Mutations in a minibinder against a heme-binding protein

The binder covers a mostly helical surface on a heme-binding protein from an Actinomycetes bacterium. Two neighbouring helices and the loops that follow them offer a patch of small and nonpolar side chains with charged residues around its rim. All structures and binding effects described here are computational estimates that experiments would have to confirm.

Target sequence, possibly a single domain: MSITVPADSINNESAVAALALFRTECASRRLALSFAIADAGGNIVLSYRTDGAQLGSYQLAQDKAYTAVAFQNPTSAWAASSTPGHPDWGIALTLGGKVTVFAGGVPLFVNGKLVGAIGVSGTKSAIDEEIATSIASGIGCEVHP

Starting binder, 77 residues: SNSSSRYKKENGVVISFERDFKSEKDAREAGELAAPALAKLYSKGGEYEAKIKVEEVKDDDDEKEYRITIKIEEVKQ

Structure prediction before any mutation:
């Protein structure tokens, strides 16, 4: 009988590579953005704000990464259900206000197992998610199990 | 426009990274940043190498752009 479960998390080499890909995306698109990558426990492994990125994007990228790993879904999955009159109205106020309900955070899966998440913030949220998803692919992760 | 990027694995190439830039300087700098990080991530003991190509291309408006391609490939002994 076992009383433990195996758990893997993103490692430092993957986090550094993800940052390099993020900086490339910013340069190619000529955007100033913020980036965060979290481990499977929701702890921020690395965060980065380009010069000129909106100050608020730094924290938002971290919250997006946290939300994505905590619920194992892209943060965009909350968009419809979190509006007034819908079942998850108010979810953004839970967990100490860390739940982000708009695009830009994606979970990271390897072989169907959650290993972390990436958050991107600082431009239109759909573009933030596009960048996060591209980075996930570049480091060998899926954003769905 | 062809400014989108792709990551894929096929035919002995572990990953292929592609991005379009308005400036050749920016394309080369981005490649110098990304290529060693990707190579290190995938090499796991030096069995892989990064091949970088920068080529002039045209976007949908026939304007000059620069496409960087980084391929991480298995090193054959």
């Amino acid at each position: 009988m076992s009383i433990t479960v195996p758990a893997d998390s993103i490692n430092n080499e993957s986090a550094v590579a993800a940052l390099a890909l993020f900086r490339t995306e910013c340069a190619s698109r000529r955007l100033a953005l913020s980036f965060a990558i979290a481990d499977a426990g929701g702890n921020i492994v690395l965060s980065y704000r380009t010069d000129g990125a909106q100050l608020g994007s730094y924290q938002l990228a971290q919250d997006k990464a946290y939300t994505a790993v905590a619920f194992q879904n892209p943060t965009s999955a909350w968009a419809a259900s979190s509006t007034p009159g819908h079942p998850d109205w108010g979810i953004a106020l839970t967990l100490g206000g860390k739940v982000t309900v708009f695009a830009g955070g994606v979970p990271l899966f390897v072989n169907g197992k959650l290993v972390g998440a990436i958050g991107v913030s600082g431009t239109k949220s759909a573009i933030d998610e596009e960048i996060a998803t591209s980075i996930a692919s570049g480091i060998g992760c899926e954003v769905h199990p | 426009s062809n400014s989108s990027s792709r990551y894929k694995k096929e035919n002995g190439v572990v990953i292929s990274f592609e991005r379009d830039f308005k400036s050749e300087k920016d394309a080369r700098e981005a490649g110098e940043l990304a290529a060693p990080a990707l190579a290190k991530l995938y090499s796991k003991g030096g069995e892989y190498e990064a091949k970088i190509k920068v080529e002039e291309v045209k976007d949908d408006d026939d304007e000059k752009e620069y496409r960087i391609t980084i391929k991480i490939e298995e090193v054959k002994q």

The starting binder meets this surface mainly with its first strand and second helix. Each variant is made from the running best and compared with it, and all mutations are in the binder.

Lys22Phe/Tyr42Arg ranks lower than the starting design. Loop residue Lys22 lies against target Arg30, and Tyr42, on the second helix, hydrogen bonds to the backbone of target Gly138 and Gly140. The variant cannot be placed reliably on the target, so its contacts are unknown. Loss of the tyrosine's hydrogen bonds is one possible cause.

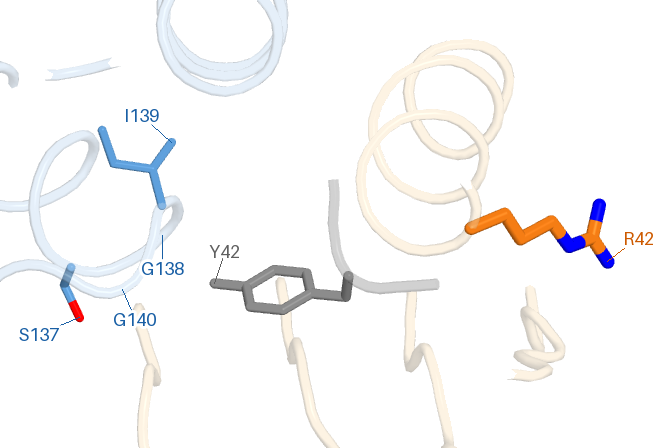
Tyr42Arg, overlaid on the earlier design's pose near target Ser137 to Gly140, with the old side chain gray, the new one orange and target residues blue. These views use one predicted model apiece and draw its polar contacts as dashes; some don't hold up in repeat predictions, and the text doesn't count them.

Phe21Asn/Ala30Thr is predicted to be harmful. Phe21, on the first strand, rests on target Ala27 and Ser28, while Ala30, on the second helix, sits against target Thr24. No dependable binding arrangement emerges. A small polar amide may be a poor substitute for the ring, although the branched threonine could also contribute.

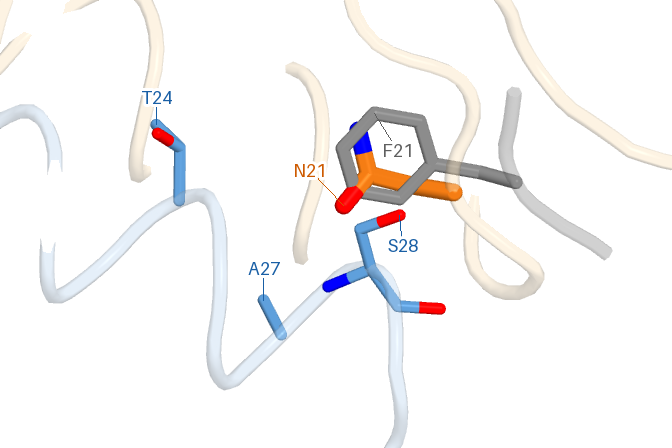
Phe21Asn with target Thr24, Ala27 and Ser28.

Leu41Tyr/Tyr42Thr comes out behind in the prediction. Leu41 occupies a site formed by target Glu13, Ser14, Ala17 and Ile139. The variant's position is uncertain, but tyrosine may fit that site poorly, and threonine is probably too short to reach the backbone that Tyr42 engages.

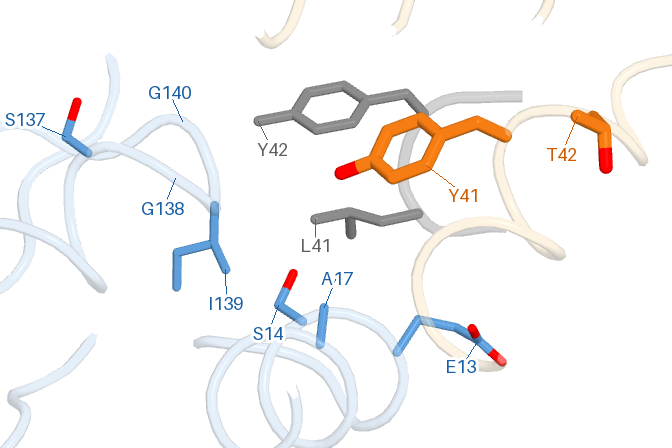
Leu41Tyr/Tyr42Thr, overlaid on the earlier design's pose near target Glu13, Ser14, Ala17 and Ser137 to Gly140.

Phe21Met/Lys22Arg/Leu41Arg is inferior by the score, and its docking is likewise unresolved. It removes the ring over target Ala27, keeps a positive charge beside target Arg30 and introduces another where leucine touched target Ile139. Their effects cannot be separated.

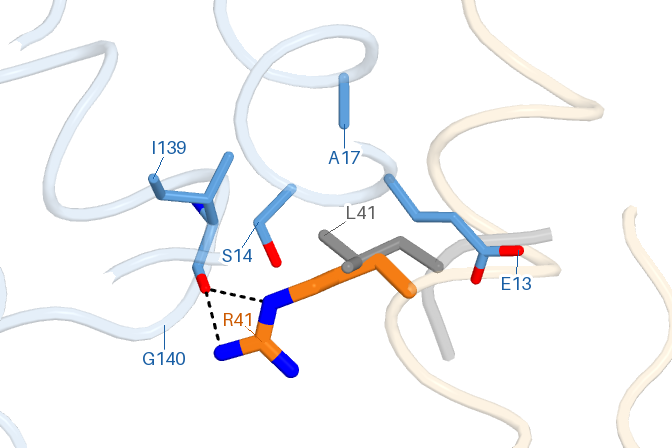
Leu41Arg with target Glu13, Ser14, Ala17, Ile139 and Gly140.

Ser5His/Arg19Gly ranks lower. Ser5, on the first helix, hydrogen bonds to target Glu25. Arg19, on the first strand, forms a salt bridge with the same glutamate and a hydrogen bond to target Ser134. Glycine can supply neither and tends to destabilize strands, which may explain why the model finds no convincing placement.

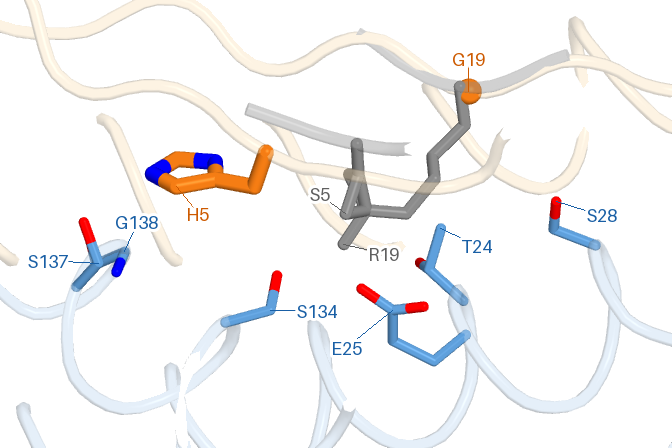
Ser5His/Arg19Gly, overlaid on the earlier design's pose near target Thr24, Glu25, Ser28, Ser134, Ser137 and Gly138.

Phe21Met/Leu41Ala also falls behind in the prediction, with no trustworthy model of the complex. Both replacements are nonpolar, so hydrophobicity alone appears insufficient: the shape of the ring on target Ala27, the reach of leucine toward target Ile139, or both may matter.

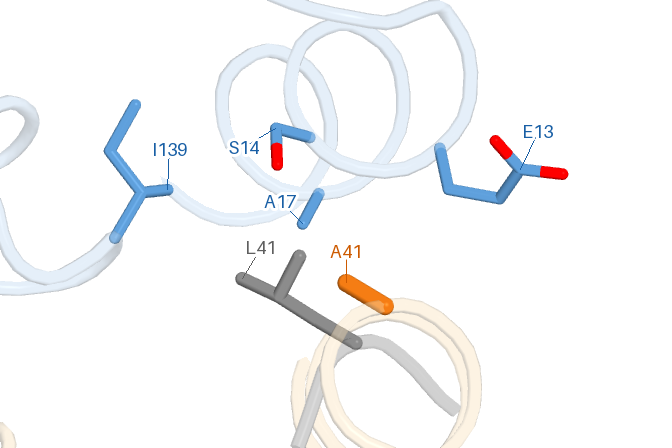
Leu41Ala with target Glu13, Ser14, Ala17 and Ile139.

Asn2Lys/Asp26Glu is predicted to be helpful and becomes the running best. Position 2, in a loop, has no persistent contact with the target before or after. On the second helix, Asp26 only grazes target Arg30, whereas Glu26 forms a salt bridge with it. The extra methylene plausibly brings the carboxylate within range, though the mutation is not tested alone.

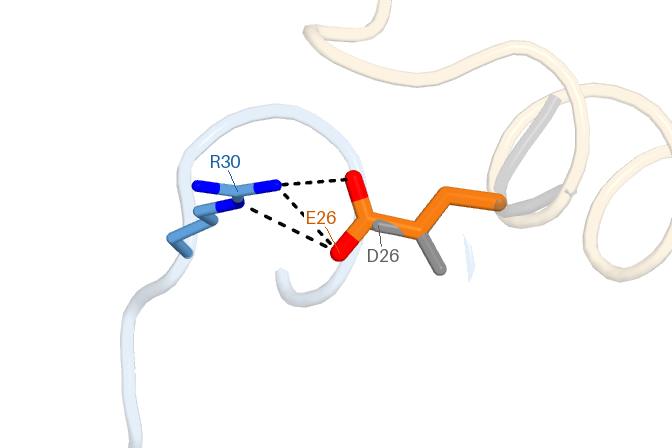
Asp26Glu with target Arg30.

Ile15His/Ala30Leu ranks far lower and has no reliable placement. Ile15, on the first strand, only brushes target Gly138, while Ala30 lies directly against target Thr24. Leucine may be too bulky for that gap, although a polar histidine could also disturb the strand.

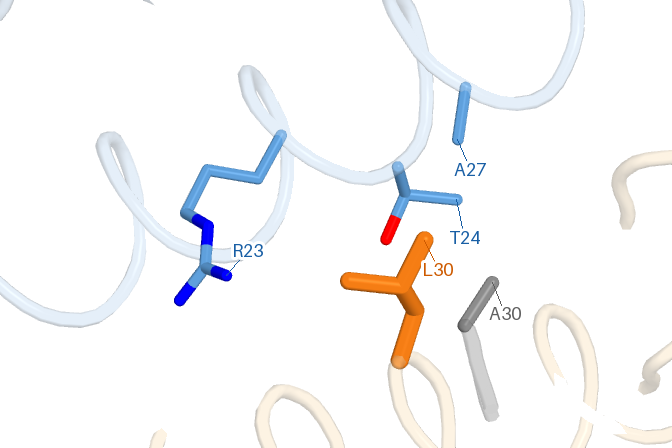
Ala30Leu with target Arg23, Thr24 and Ala27.

Ile15Met/Lys22Phe comes out ahead in the prediction and is carried forward. Met15 touches target Gly138 as lightly as isoleucine did. Phe22 keeps the contact with target Arg30, and binder Arg19 loses its hydrogen bond to target Ser134. An aromatic ring may suit the arginine better than a like-charged lysine does. The result also suggests that Tyr42Arg was the liability in the first variant, although the backgrounds differ.

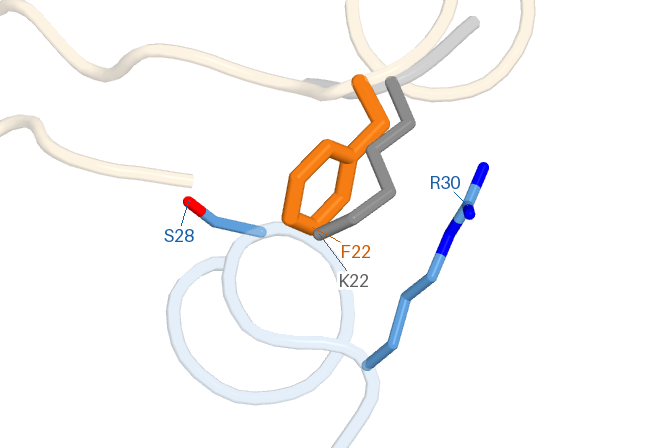
Lys22Phe with target Ser28 and Arg30.

Phe21Ala/Tyr42Leu is markedly inferior by the score, and where it would sit is unclear. Alanine gives up the ring that now covers target Thr24, Ala27 and Ser28, and leucine has no hydroxyl for the backbone of target Gly138 and Gly140. These losses fall at opposite ends of the interface, and either could be responsible.

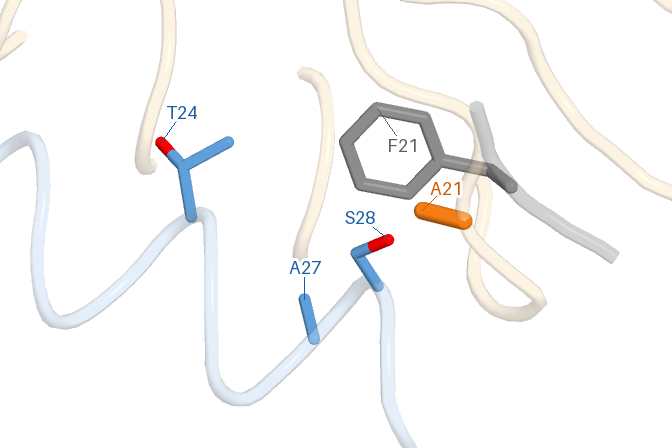
Phe21Ala with target Thr24, Ala27 and Ser28.

Arg19Glu/Lys40Arg is predicted to be harmless but no improvement, and is not kept. Arg19 pairs with target Glu25 and touches target Ser28, but lies near the like charge of target Arg29. Glu19 instead sits near the like charge of Glu25, contacts target Thr24 and hydrogen bonds to Ser28. On the second helix, Arg40 preserves the salt bridge that Lys40 makes with target Glu13, and elsewhere binder Tyr7 gains contact with target Leu21. Gains and losses may roughly cancel.

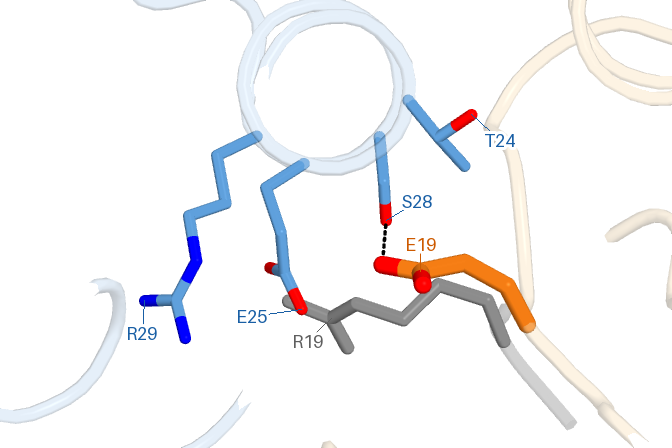
Arg19Glu with target Thr24, Glu25, Ser28 and Arg29.

Ser5Gln/Ala30Ser/Ala34Leu is superior by the score and becomes the running best. Gln5 gives up a faint contact with target Ser134, and Ser30 settles against target Thr24, which alanine was by now only skimming. On the second helix, Ala34 scarcely reaches target Ala20 and Thr24, whereas Leu34 packs against both and against target Leu21, which binder Leu38 ceases to touch. Better filling of this largely nonpolar patch is a likely explanation, though no variant isolates it.

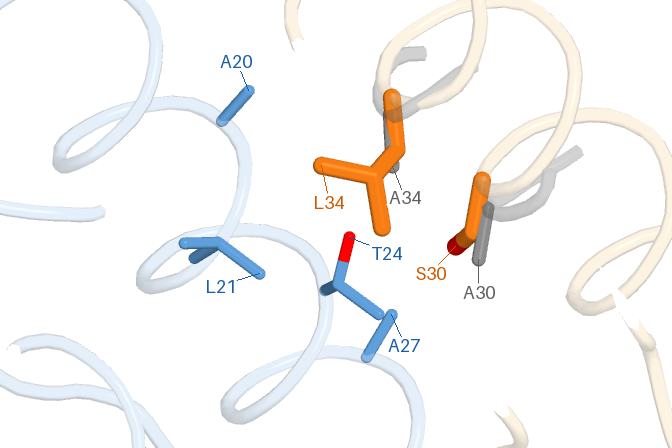
Ala34Leu/Ala30Ser with target Ala20, Leu21, Thr24 and Ala27.

Lys40Tyr/Leu41Val is predicted to be harmful. Tyr40 still lies against target Glu13 but cannot form the salt bridge. Val41 retains target Ile139 while losing the contacts that leucine makes with target Ser14 and Ala17. Both the lost charge and the shorter side chain could contribute.

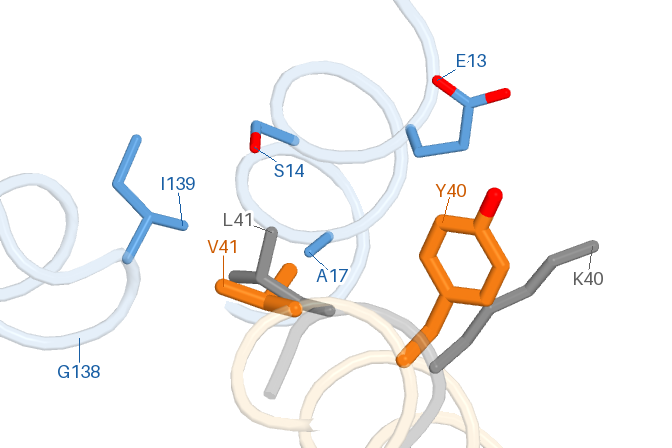
Leu41Val/Lys40Tyr with target Glu13, Ser14, Ala17, Gly138 and Ile139.

Ala37Gly/Lys40Val comes out far behind in the prediction. Ala37, on the second helix, fits against target Ala17, which glycine hardly reaches. Val40 loses the salt bridge and most of the contact with target Glu13, and binder Arg19 no longer rests on target Ser28. Glycine and valine also favor helices less than the residues they replace, which may add to the penalty.

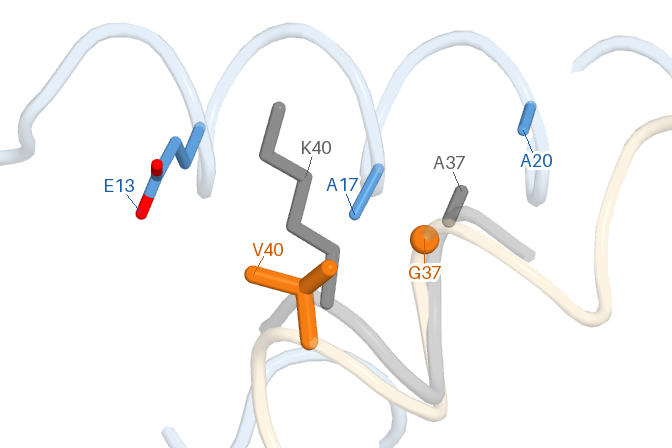
Ala37Gly/Lys40Val with target Glu13, Ala17 and Ala20.

Leu33Glu/Ala39Leu ranks higher and is carried forward. Both positions are on the second helix, and neither residue at 39 engages the target consistently. Leu33 touches target Ala20 and Arg23. Glu33 gives up Ala20 but stays against Arg23 and adds a salt bridge to it. Charge pairing at this edge seems more useful than the lost nonpolar contact, although an indirect effect of Leu39 cannot be excluded.

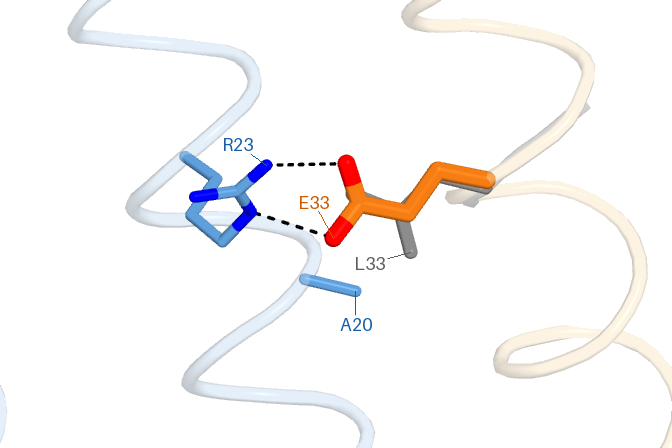
Leu33Glu with target Ala20 and Arg23.

Ser23Thr/Ile52Val leaves the prediction essentially unchanged and is not adopted. Either loop residue at 23 only brushes target Arg30, and position 52, on the second strand, has no lasting target contact. Binder Arg19 gains contact with target Thr24, without evident benefit.

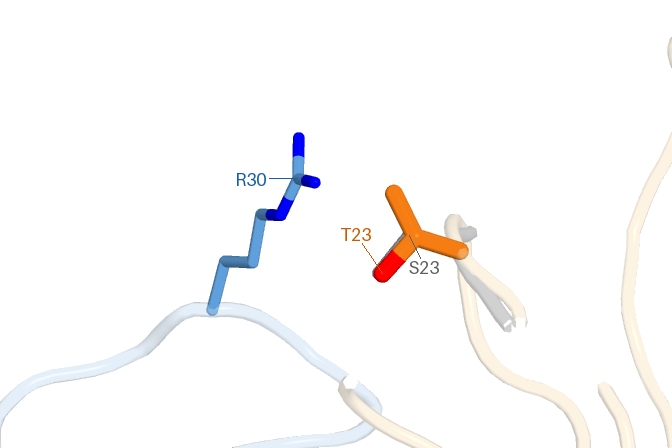
Ser23Thr with target Arg30.

Glu26Asp/Asp62Gly ranks about level with the running best, which is retained. Asp26 loses the salt bridge with target Arg30 and only grazes target Ala27. Position 62, on the third strand, makes no regular contact in either form. The contacts do not explain the tie, which casts doubt on how much the Glu26 salt bridge contributes in this background.

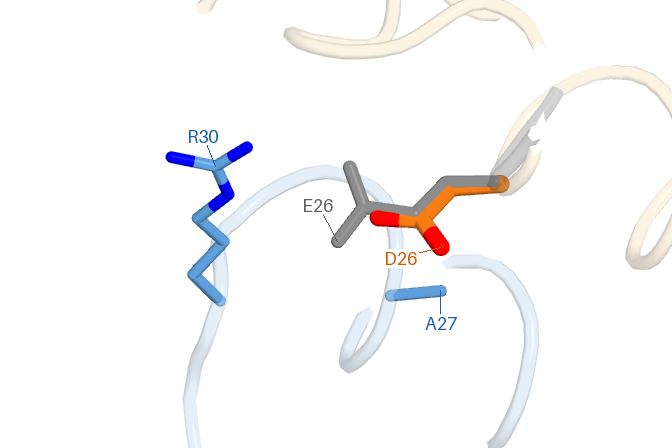
Glu26Asp with target Ala27 and Arg30.

The overall best design carries Asn2Lys/Ser5Gln/Ile15Met/Lys22Phe/Asp26Glu/Ala30Ser/Leu33Glu/Ala34Leu/Ala39Leu. It ranks far higher than the starting design, and its interface is predicted with confidence.

Final binder: SKSSQRYKKENGVVMSFERDFFSEKEARESGEELAPALLKLYSKGGEYEAKIKVEEVKDDDDEKEYRITIKIEEVKQ

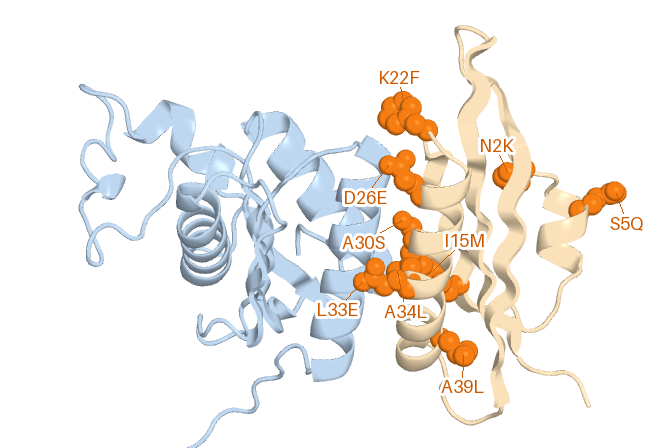
The whole final complex, with the target pale blue, the binder pale orange and side chains that differ from the start as orange spheres.

The predictions favor a binder that covers the middle of this surface with well-fitted nonpolar side chains. Binder Phe17 and Leu34 lie over target Leu21 and Thr24, and binder Phe21 covers target Thr24, Ala27 and Ser28. Binder Ala37 meets target Ala17, and binder Leu41 fills the site beside target Ile139. A small residue, alanine or serine, suits binder position 30. Hydrogen bonds hold the two ends, from binder Tyr42 to the backbone of target Gly138 and Gly140, and through a backbone bond between binder Asp20 and target Ser28.

At the rim, the predictions favor lysine or arginine at binder position 40 for target Glu13, glutamate at 33 for target Arg23, and phenylalanine at 22 for target Arg30. The salt bridges from binder Arg19 to target Glu25 and from binder Glu26 to target Arg30 appear more dispensable. Changes to avoid, with the caveat that each was tested alongside others, are replacing binder Phe21, Leu41 or Tyr42, enlarging position 30 beyond serine, removing the positive charge at 40, and placing glycine at 19 or 37.